The target is a DUF86 domain-containing protein from Alphaproteobacteria.

Target sequence: MADVRDTLDDLALLIARAEHSVTNRTFDELVANDEAYDALTYRLAMIGETCKKSPDEIKARHPHVPWREMATFRNFASHDYFGVDANLVWQAARSLGPVKAIMLEEIARME

Starting antibody Fv, numbered sequentially along each chain: VH: EVQLVESGGGLVQPGGSLRLSCAASGFTFSSYVMSWVRQAPGKGLEWVSLISSDGTTYYADSVKGRFIISRDNSKNTLYLQMNSLRAEDTAVYYCARDDRDTDLDVWGQGTTVTVSS VL: DIQLTQSPSFLSASVGDRVTITCRASQGSFGSLAWYQQKPGKAPKLLIYGAIDLASGVPSRFSGSGSGTEFKLTISSLQPEDFATYYCQQYNPPTMLTFGQGTRLEIK

Co-folded model of the target and the binder:
Amino acid sequence: MADVRDTLDDLALLIARAEHSVTNRTFDELVANDEAYDALTYRLAMIGETCKKSPDEIKARHPHVPWREMATFRNFASHDYFGVDANLVWQAARSLGPVKAIMLEEIARME
Amino acid sequence: EVQLVESGGGLVQPGGSLRLSCAASGFTFSSYVMSWVRQAPGKGLEWVSLISSDGTTYYADSVKGRFIISRDNSKNTLYLQMNSLRAEDTAVYYCARDDRDTDLDVWGQGTTVTVSS
Amino acid sequence: DIQLTQSPSFLSASVGDRVTITCRASQGSFGSLAWYQQKPGKAPKLLIYGAIDLASGVPSRFSGSGSGTEFKLTISSLQPEDFATYYCQQYNPPTMLTFGQGTRLEIK
Repeated sequence: MADVRDTLDDLALLIARAEHSVTNRTFDELVANDEAYDALTYRLAMIGETCKKSPDEIKARHPHVPWREMATFRNFASHDYFGVDANLVWQAARSLGPVKAIMLEEIARME
Repeated sequence: EVQLVESGGGLVQPGGSLRLSCAASGFTFSSYVMSWVRQAPGKGLEWVSLISSDGTTYYADSVKGRFIISRDNSKNTLYLQMNSLRAEDTAVYYCARDDRDTDLDVWGQGTTVTVSS
Repeated sequence: DIQLTQSPSFLSASVGDRVTITCRASQGSFGSLAWYQQKPGKAPKLLIYGAIDLASGVPSRFSGSGSGTEFKLTISSLQPEDFATYYCQQYNPPTMLTFGQGTRLEIK
């Protein structure tokens, strides 16, 4: 329970940080700022690692979430860094709000 | 041993109805997403519907409004109510366990539905 | 909505051959794709998930690769039991599951 709660808290926090990287910023502004881009790619990679730790029961309640695709975000911090399409990074970051809402809902179920 | 066994297939006229069942055993049924996938004679696989572990349902556009997926976790059983059947619904219907990490990892043997005048 | 297109649709090969089947997605992804094997009269069997990971009990001669819009299934040395139809599949809400049209692999 505490281990699961910590995983959900970490995921919600990482998503909030990824959203912040793209808030009030255009795609062109993101890719022109290599420090902001690198920070976002790292945050997405950590979201991927954290998703792999999430309990199967939670994932089975939310089949509309692309759990398997999110788990592959870890590749951003790997050898494939320069091969990653920046549009996919941008799209991923902008699509995480519903996932964050689900994590907060699941945290509330534990209280 | 993990098993899925479909039943309820048969011959039905266009506009008719049929209810498919899938009996699950060997795993904690209530913890999994479950899917129906069909295959028309000589054709490829087509996803039909899935249901979350807590009962939220999703449908392919081709069956939306005509088919109703449901589950009874107390009986370890998945259902597909098929209404307003059409000739193009003729297929083998498979029940599959949808593991969120490893995709459709367990399949039943299928049950055949034939919609014919 | 994602569409998956497999190539070739039909392939004739000999035992011992190395074969590669390609699946192209209409939209890019980070490498989440499954491969299934189906023999006549049988249910499909999961081979590969996450583009590269072998399902339990699948021989090591099967491998998956690819990312973005192009994914490949490779059989390094074809065995008699590998003659079947192969399907790729992606999971991409709101359309949920999408299958490719299939590739039939036959003995030459």

Every structure and outcome here comes from computing and comparing predicted complexes, and none is measured.

The first trial changes VH leucine 50 to arginine, and our model suggests that this severely hinders recognition of the target. Leu50, in CDR-H2, rests against target Pro63, whereas the arginine variant cannot be placed reliably. A proline ring offers a nonpolar surface, so a long, charged side chain is probably a poor partner for it. The starting design remains the running best.

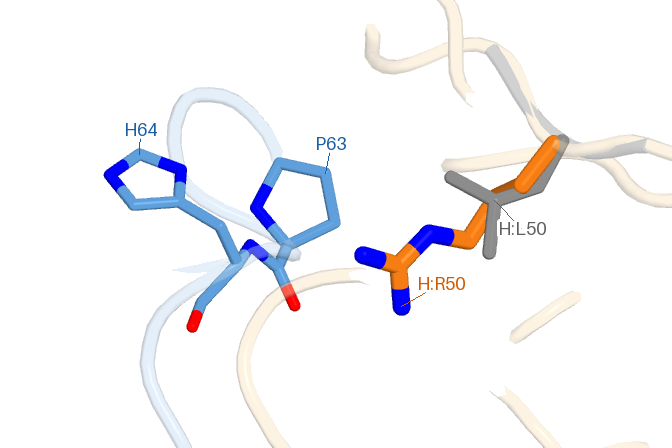
VH leucine 50 to arginine, overlaid on the earlier pose near target Pro63 and His64, with the old side chain gray, the new one orange and target residues blue. These views use one predicted model apiece and draw its polar contacts as dashes; the discussion ignores those that don't recur across predictions.

Next comes VL glycine 28 to asparagine, and predicted binding worsens. This CDR-L1 glycine only grazes target Leu88, and the variant's position is uncertain, so the contacts do not explain the loss. The loop may need glycine's backbone freedom, and Gly28 stays.

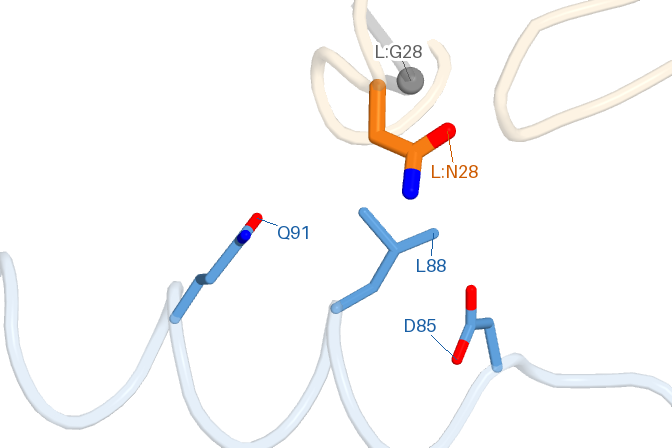
VL glycine 28 to asparagine, with target Asp85, Leu88 and Gln91.

With VH serine 52 changed to isoleucine, the binder is predicted to grip the target far less tightly. Ser52, in CDR-H2, fits against target Arg61 and Pro63, and no dependable arrangement emerges with isoleucine. I suspect the space is too tight for a bulkier, branched side chain. Serine is kept.

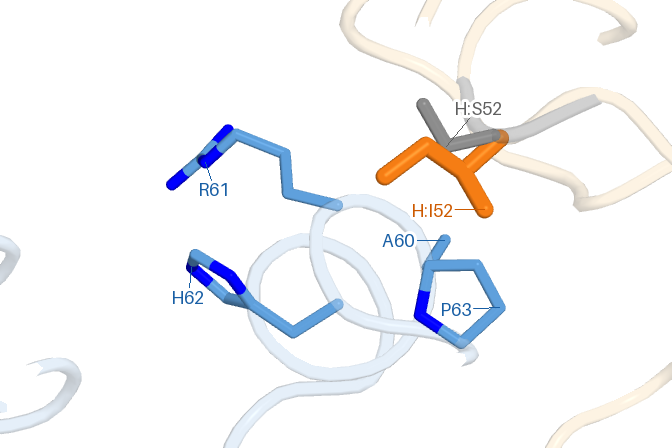
VH serine 52 to isoleucine, overlaid on the earlier pose beside target Ala60, Arg61, His62 and Pro63.

It seems that VL serine 32 to alanine, placed in the running best, is favorable to predicted binding. Both versions of this CDR-L1 residue lie against target Arg68 and Glu69, but alanine also makes a hydrogen bond from its backbone to Glu69. Removing the hydroxyl may let the main chain settle where it can form that bond. The mutation is carried forward.

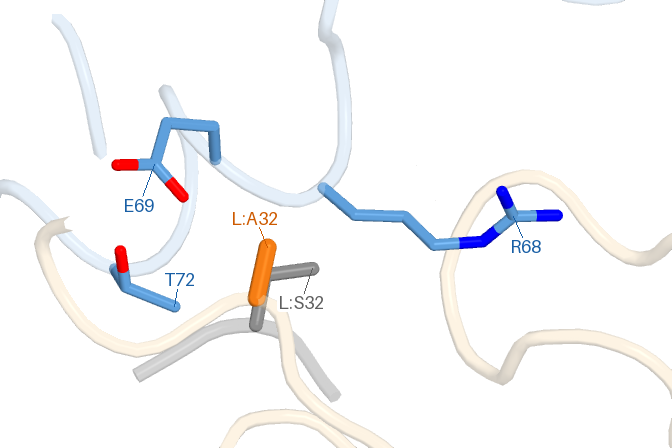
VL serine 32 to alanine, with target Arg68, Glu69 and Thr72.

In models of the complex, the VH aspartate 54 to asparagine variant binds far less favorably than the running best. Asp54, in CDR-H2, contacts target Arg61, while the variant has no clear placement. Asparagine is nearly the same size, which suggests that the negative charge matters beside the arginine, even though no salt bridge is modelled. Aspartate stays.

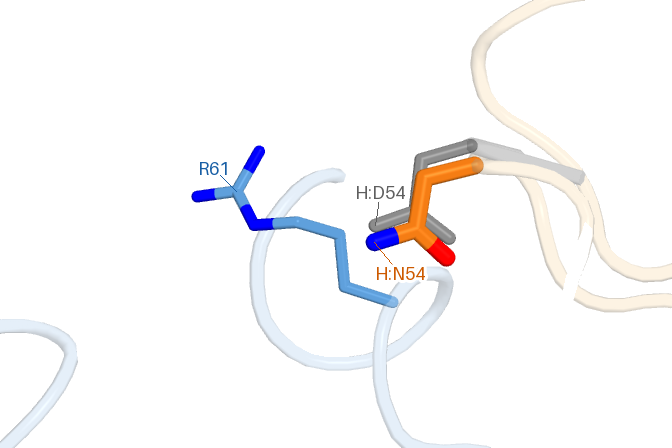
VH aspartate 54 to asparagine, with target Arg61.

Put simply, VH tyrosine 58 to leucine is expected to make this binder stick much less tightly. The CDR-H2 tyrosine covers target Pro63 and His64 and hydrogen-bonds to the histidine. The leucine variant's contacts are unresolved, but it has neither the flat ring nor the hydroxyl, and either loss could matter. Tyr58 is retained.

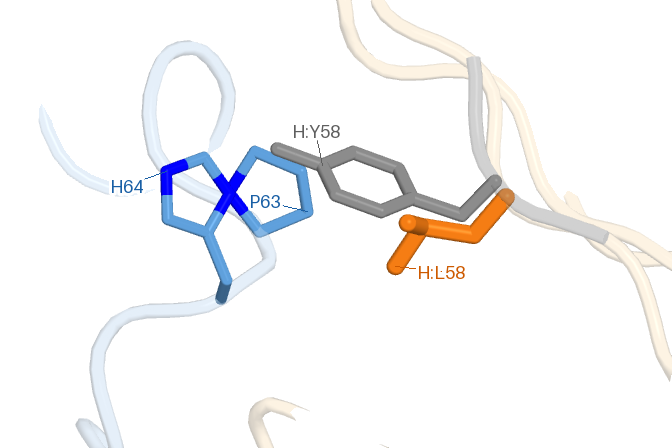
VH tyrosine 58 to leucine, with target Pro63 and His64.

Our model suggests that VL glycine 50 to arginine hinders recognition of the target. Glycine, in CDR-L2, just brushes target Thr72. Arginine lies against target Ala71 and Thr72, but brings its positive charge close to target Lys52. Meanwhile, VL Pro93 loses contact with target Pro66, and VL Met96 with target His64. Repulsion and a loosened CDR-L3 plausibly outweigh the added packing, and the mutation is dropped.

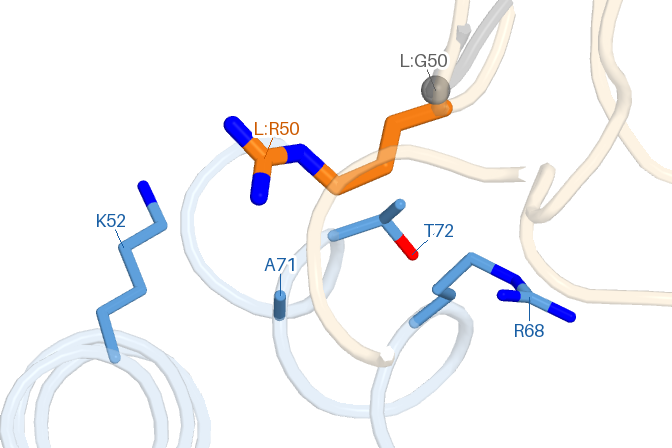
VL glycine 50 to arginine, with target Lys52, Arg68, Ala71 and Thr72.

The next trial pairs VL glycine 50 to glutamine with VL proline 93 to valine, and computed binding worsens sharply. In the running best, Gly50 is at the edge of target Thr72, and Pro93 in CDR-L3 meets target His64 and Pro66. The double variant gives no trustworthy structure. Crowding at position 50 or loss of proline's rigidity could be responsible, but the two cannot be separated. Neither mutation is kept.

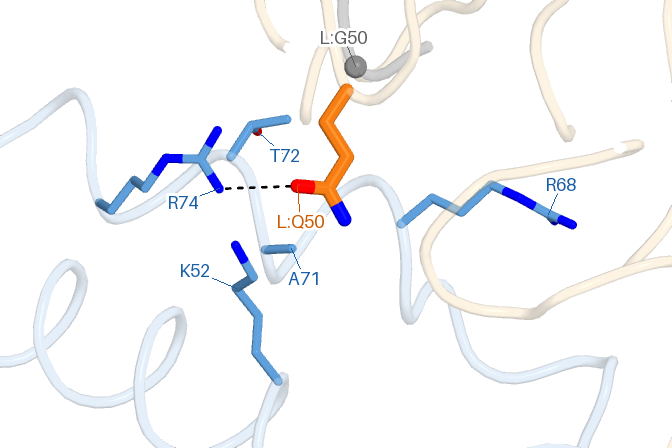
VL glycine 50 to glutamine, with target Lys52, Arg68, Ala71, Thr72 and Arg74.

The form with VH aspartate 54 changed to tyrosine is predicted to grip far less tightly. Aspartate sits against target Arg61, and where tyrosine would sit is unclear. A similarly sized amide and a large aromatic ring have now both fared badly, so the lost negative charge is the simplest shared explanation. Asp54 again stays.

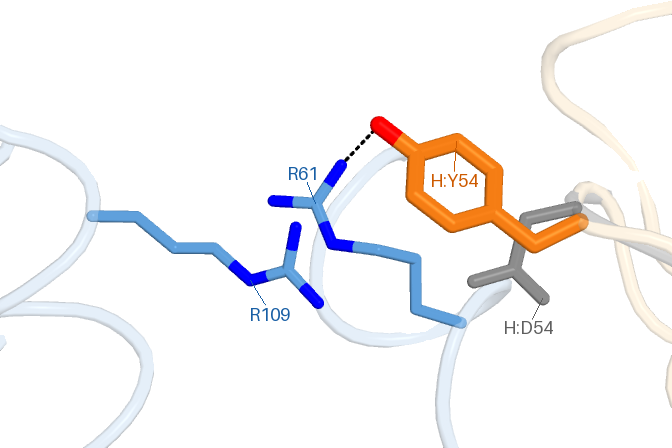
VH aspartate 54 to tyrosine, with target Arg61 and Arg109.

VL aspartate 53 to serine seems largely inconsequential for predicted binding. This CDR-L2 aspartate forms a salt bridge with target Arg74, and serine makes no consistent contact in its place. Perhaps the bridge gains little over leaving both charges in water. With no clear advantage to the change, the running best keeps aspartate.

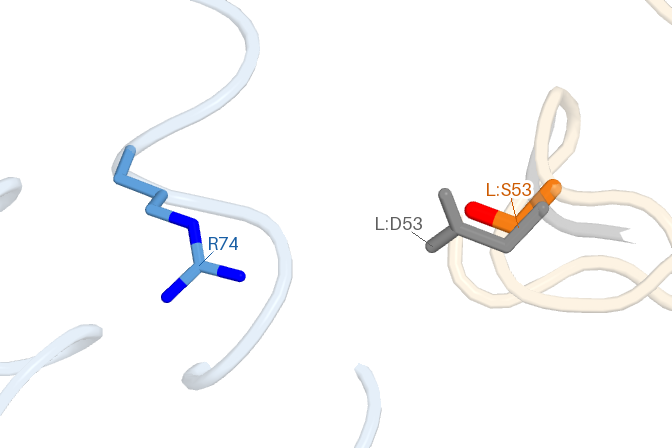
VL aspartate 53 to serine, with target Arg74.

Modelled with the target, a variant combining VH serine 31 to alanine and VH aspartate 101 to glycine binds much less favorably than the running best. Ser31, in CDR-H1, skims target Asp56, Glu57 and Ala60. Asp101, in CDR-H3, forms a salt bridge with target Lys59, although it is also near the like-charged target Asp56. The variant cannot be positioned with confidence. Losing the bridge and loosening CDR-H3 would be a reasonable explanation, but neither mutation is tested alone, and both are discarded.

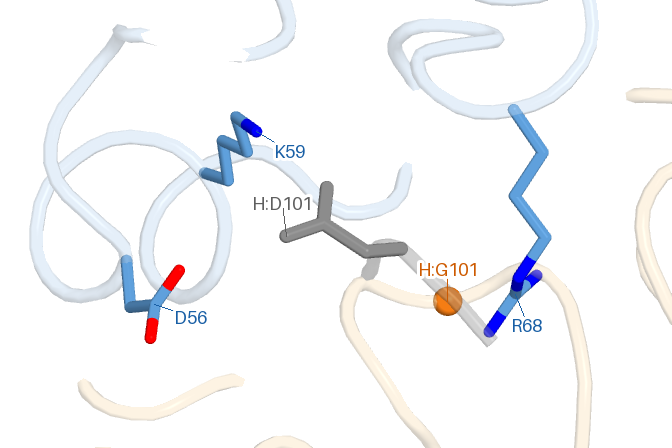
VH aspartate 101 to glycine, overlaid on the earlier pose near target Asp56, Lys59 and Arg68.

Changing VH serine 31 to proline is expected to make the binder stick less tightly. Serine's light contacts with target Asp56, Glu57 and Ala60 hardly account for this, and the new contacts are uncertain. Proline restricts the backbone and removes its amide hydrogen, which might distort CDR-H1. Serine remains.

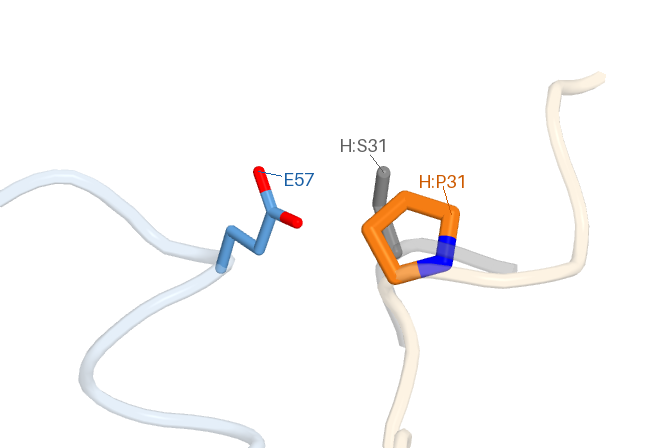
VH serine 31 to proline, with target Glu57.

Our model suggests that VL phenylalanine 30 to tyrosine impairs recognition. Phe30, in CDR-L1, nestles among target Glu69, Phe73, Phe76, Leu88 and Ala92, with its backbone hydrogen-bonded to Glu69. The tyrosine variant has no well-defined binding geometry. Since this patch is mostly hydrophobic, the added hydroxyl may be costly to bury or may simply not fit. Phenylalanine is kept.

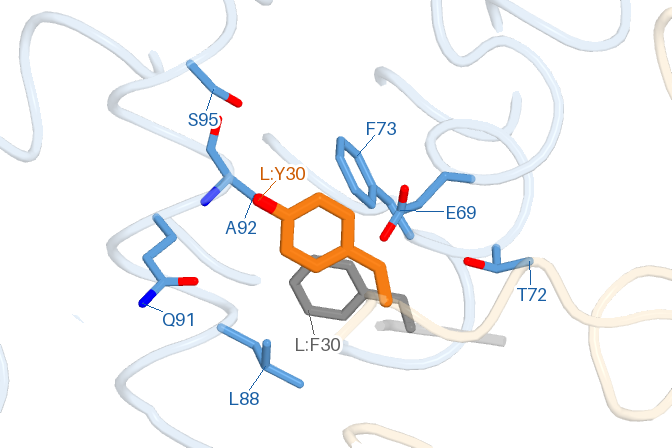
VL phenylalanine 30 to tyrosine, with target residues including Glu69, Phe73, Leu88 and Ala92.

For VH aspartate 103 to glutamine together with VL serine 29 to asparagine, the predicted consequence is much weaker binding. Asp103, in CDR-H3, lies against target Arg68 and forms a salt bridge with it, while Ser29, in CDR-L1, has only glancing contact with target Glu69 and Leu88. No reliable complex emerges. I would suspect the lost charge first, though this trial cannot assign the blame. Both original residues stay.

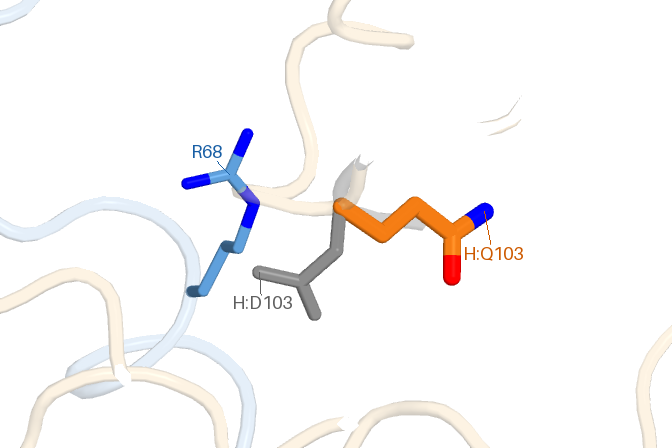
VH aspartate 103 to glutamine, overlaid on the earlier pose beside target Arg68.

With VH tyrosine 58 changed to threonine, the binder's computed grip is far weaker. The variant's placement is doubtful, but threonine is probably too short to reproduce tyrosine's packing against target Pro63 and His64 or its hydrogen bond to His64. Taken with the leucine trial, this suggests that neither a hydrophobic side chain nor a hydroxyl is enough by itself. The running best is unchanged.

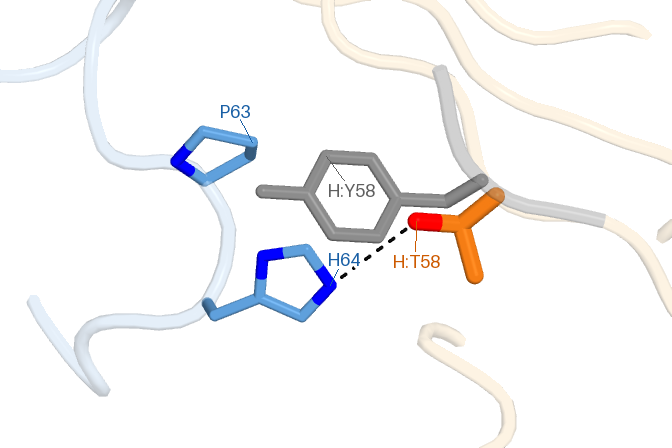
VH tyrosine 58 to threonine, with target Pro63 and His64.

It seems that VH serine 53 to asparagine and VH arginine 100 to glutamine, introduced together, are favorable to modelled binding. In CDR-H2, Ser53 touches target Ala60 and hydrogen-bonds to the backbone of Ala60 and Arg61. Asn53 keeps the main-chain bond with Ala60, bonds to the backbone of target Glu57 and Arg61, and packs against both Ala60 and Arg61.

In CDR-H3, Arg100 lies along target Asp56, Lys59 and Ala60, forming a salt bridge with Asp56 and a hydrogen bond to its backbone. Gln100 gives up those bonds and settles against target Lys59, Pro63 and Trp67, while VL Met96 loses contact with target His64. Asparagine's longer reach and the removal of a positive charge near target Lys59 could each help, but neither mutation can take the credit alone. Both are carried forward.

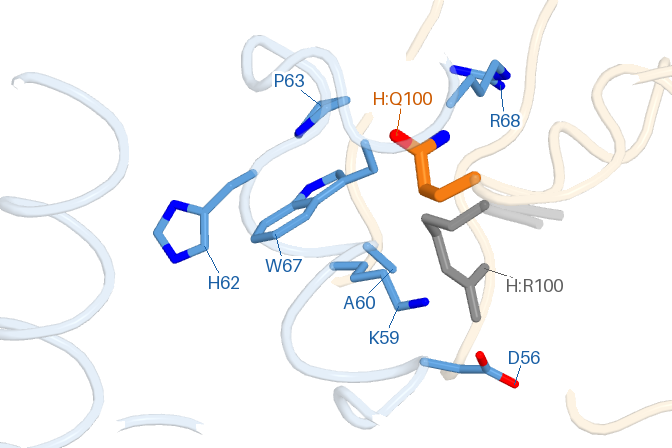
VH arginine 100 to glutamine, with target residues including Asp56, Lys59, Pro63 and Trp67.

In the modelled complex, the VL glycine 31 to glutamine variant binds more favorably than the running best. Glycine, in CDR-L1, scarcely reaches target Glu69 and Thr72, whereas glutamine rests on Thr72 and hydrogen-bonds to target Asn75. Its neighbor VL Phe30 trades contacts with target Val89 and Ala92 for Thr72 and Asn75, and VH Gln100 gains a hydrogen bond between its backbone and that of target Arg68. The amide appears to make use of an available polar patch on the helix, though the accompanying shifts may also contribute. This mutation is kept.

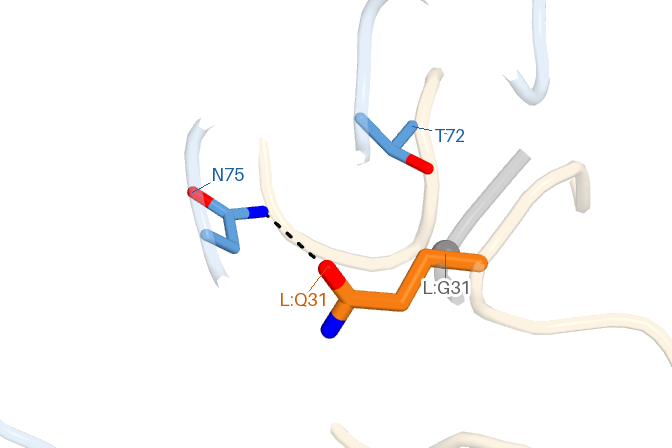
VL glycine 31 to glutamine, with target Thr72 and Asn75.

The best design overall combines VH serine 53 to asparagine, VH arginine 100 to glutamine, VL glycine 31 to glutamine and VL serine 32 to alanine. It is predicted to bind far better than the starting design, and its interface is modelled with confidence.

Final sequence: VH: EVQLVESGGGLVQPGGSLRLSCAASGFTFSSYVMSWVRQAPGKGLEWVSLISNDGTTYYADSVKGRFIISRDNSKNTLYLQMNSLRAEDTAVYYCARDDQDTDLDVWGQGTTVTVSS VL: DIQLTQSPSFLSASVGDRVTITCRASQGSFQALAWYQQKPGKAPKLLIYGAIDLASGVPSRFSGSGSGTEFKLTISSLQPEDFATYYCQQYNPPTMLTFGQGTRLEIK

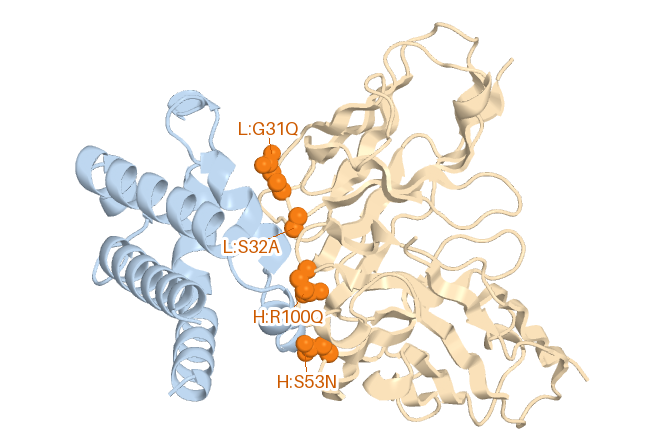
The whole final complex, with the target pale blue, the binder pale orange and side chains that differ from the start shown as orange spheres.

The predictions favor a binder that fits closely around the target's Pro63 and His64 loop, with nonpolar VH Leu50, small VH Ser52 and aromatic, hydrogen-bonding VH Tyr58. VH Val33 and VL Tyr91, Pro93 and Met96 complete that surface. They also favor acidic side chains facing the nearby basic residues: VH Asp54 at target Arg61, VH Asp101 at target Lys59, and VH Asp98 and Asp103 at target Arg68. The case is strongest for Asp54, since Asp101 and Asp103 change only alongside other mutations and Asp98 is untested. The bridge from VL Asp53 to target Arg74 looks dispensable.

Along the target helix from Glu69 to Phe76, the preferred CDR-L1 has a hydrophobic ring at VL position 30, a hydrogen-bonding glutamine at 31 and a small alanine at 32. In VH, the neutral amides Asn53 and Gln100 are favored as a pair. The predictions argue against arginine at position 50 of either chain, added bulk at VH 52, loss of charge at VH 54 and loss of the ring at VH 58. They also discourage proline at VH 31, asparagine at VL 28 and a hydroxyl on the ring of VL Phe30.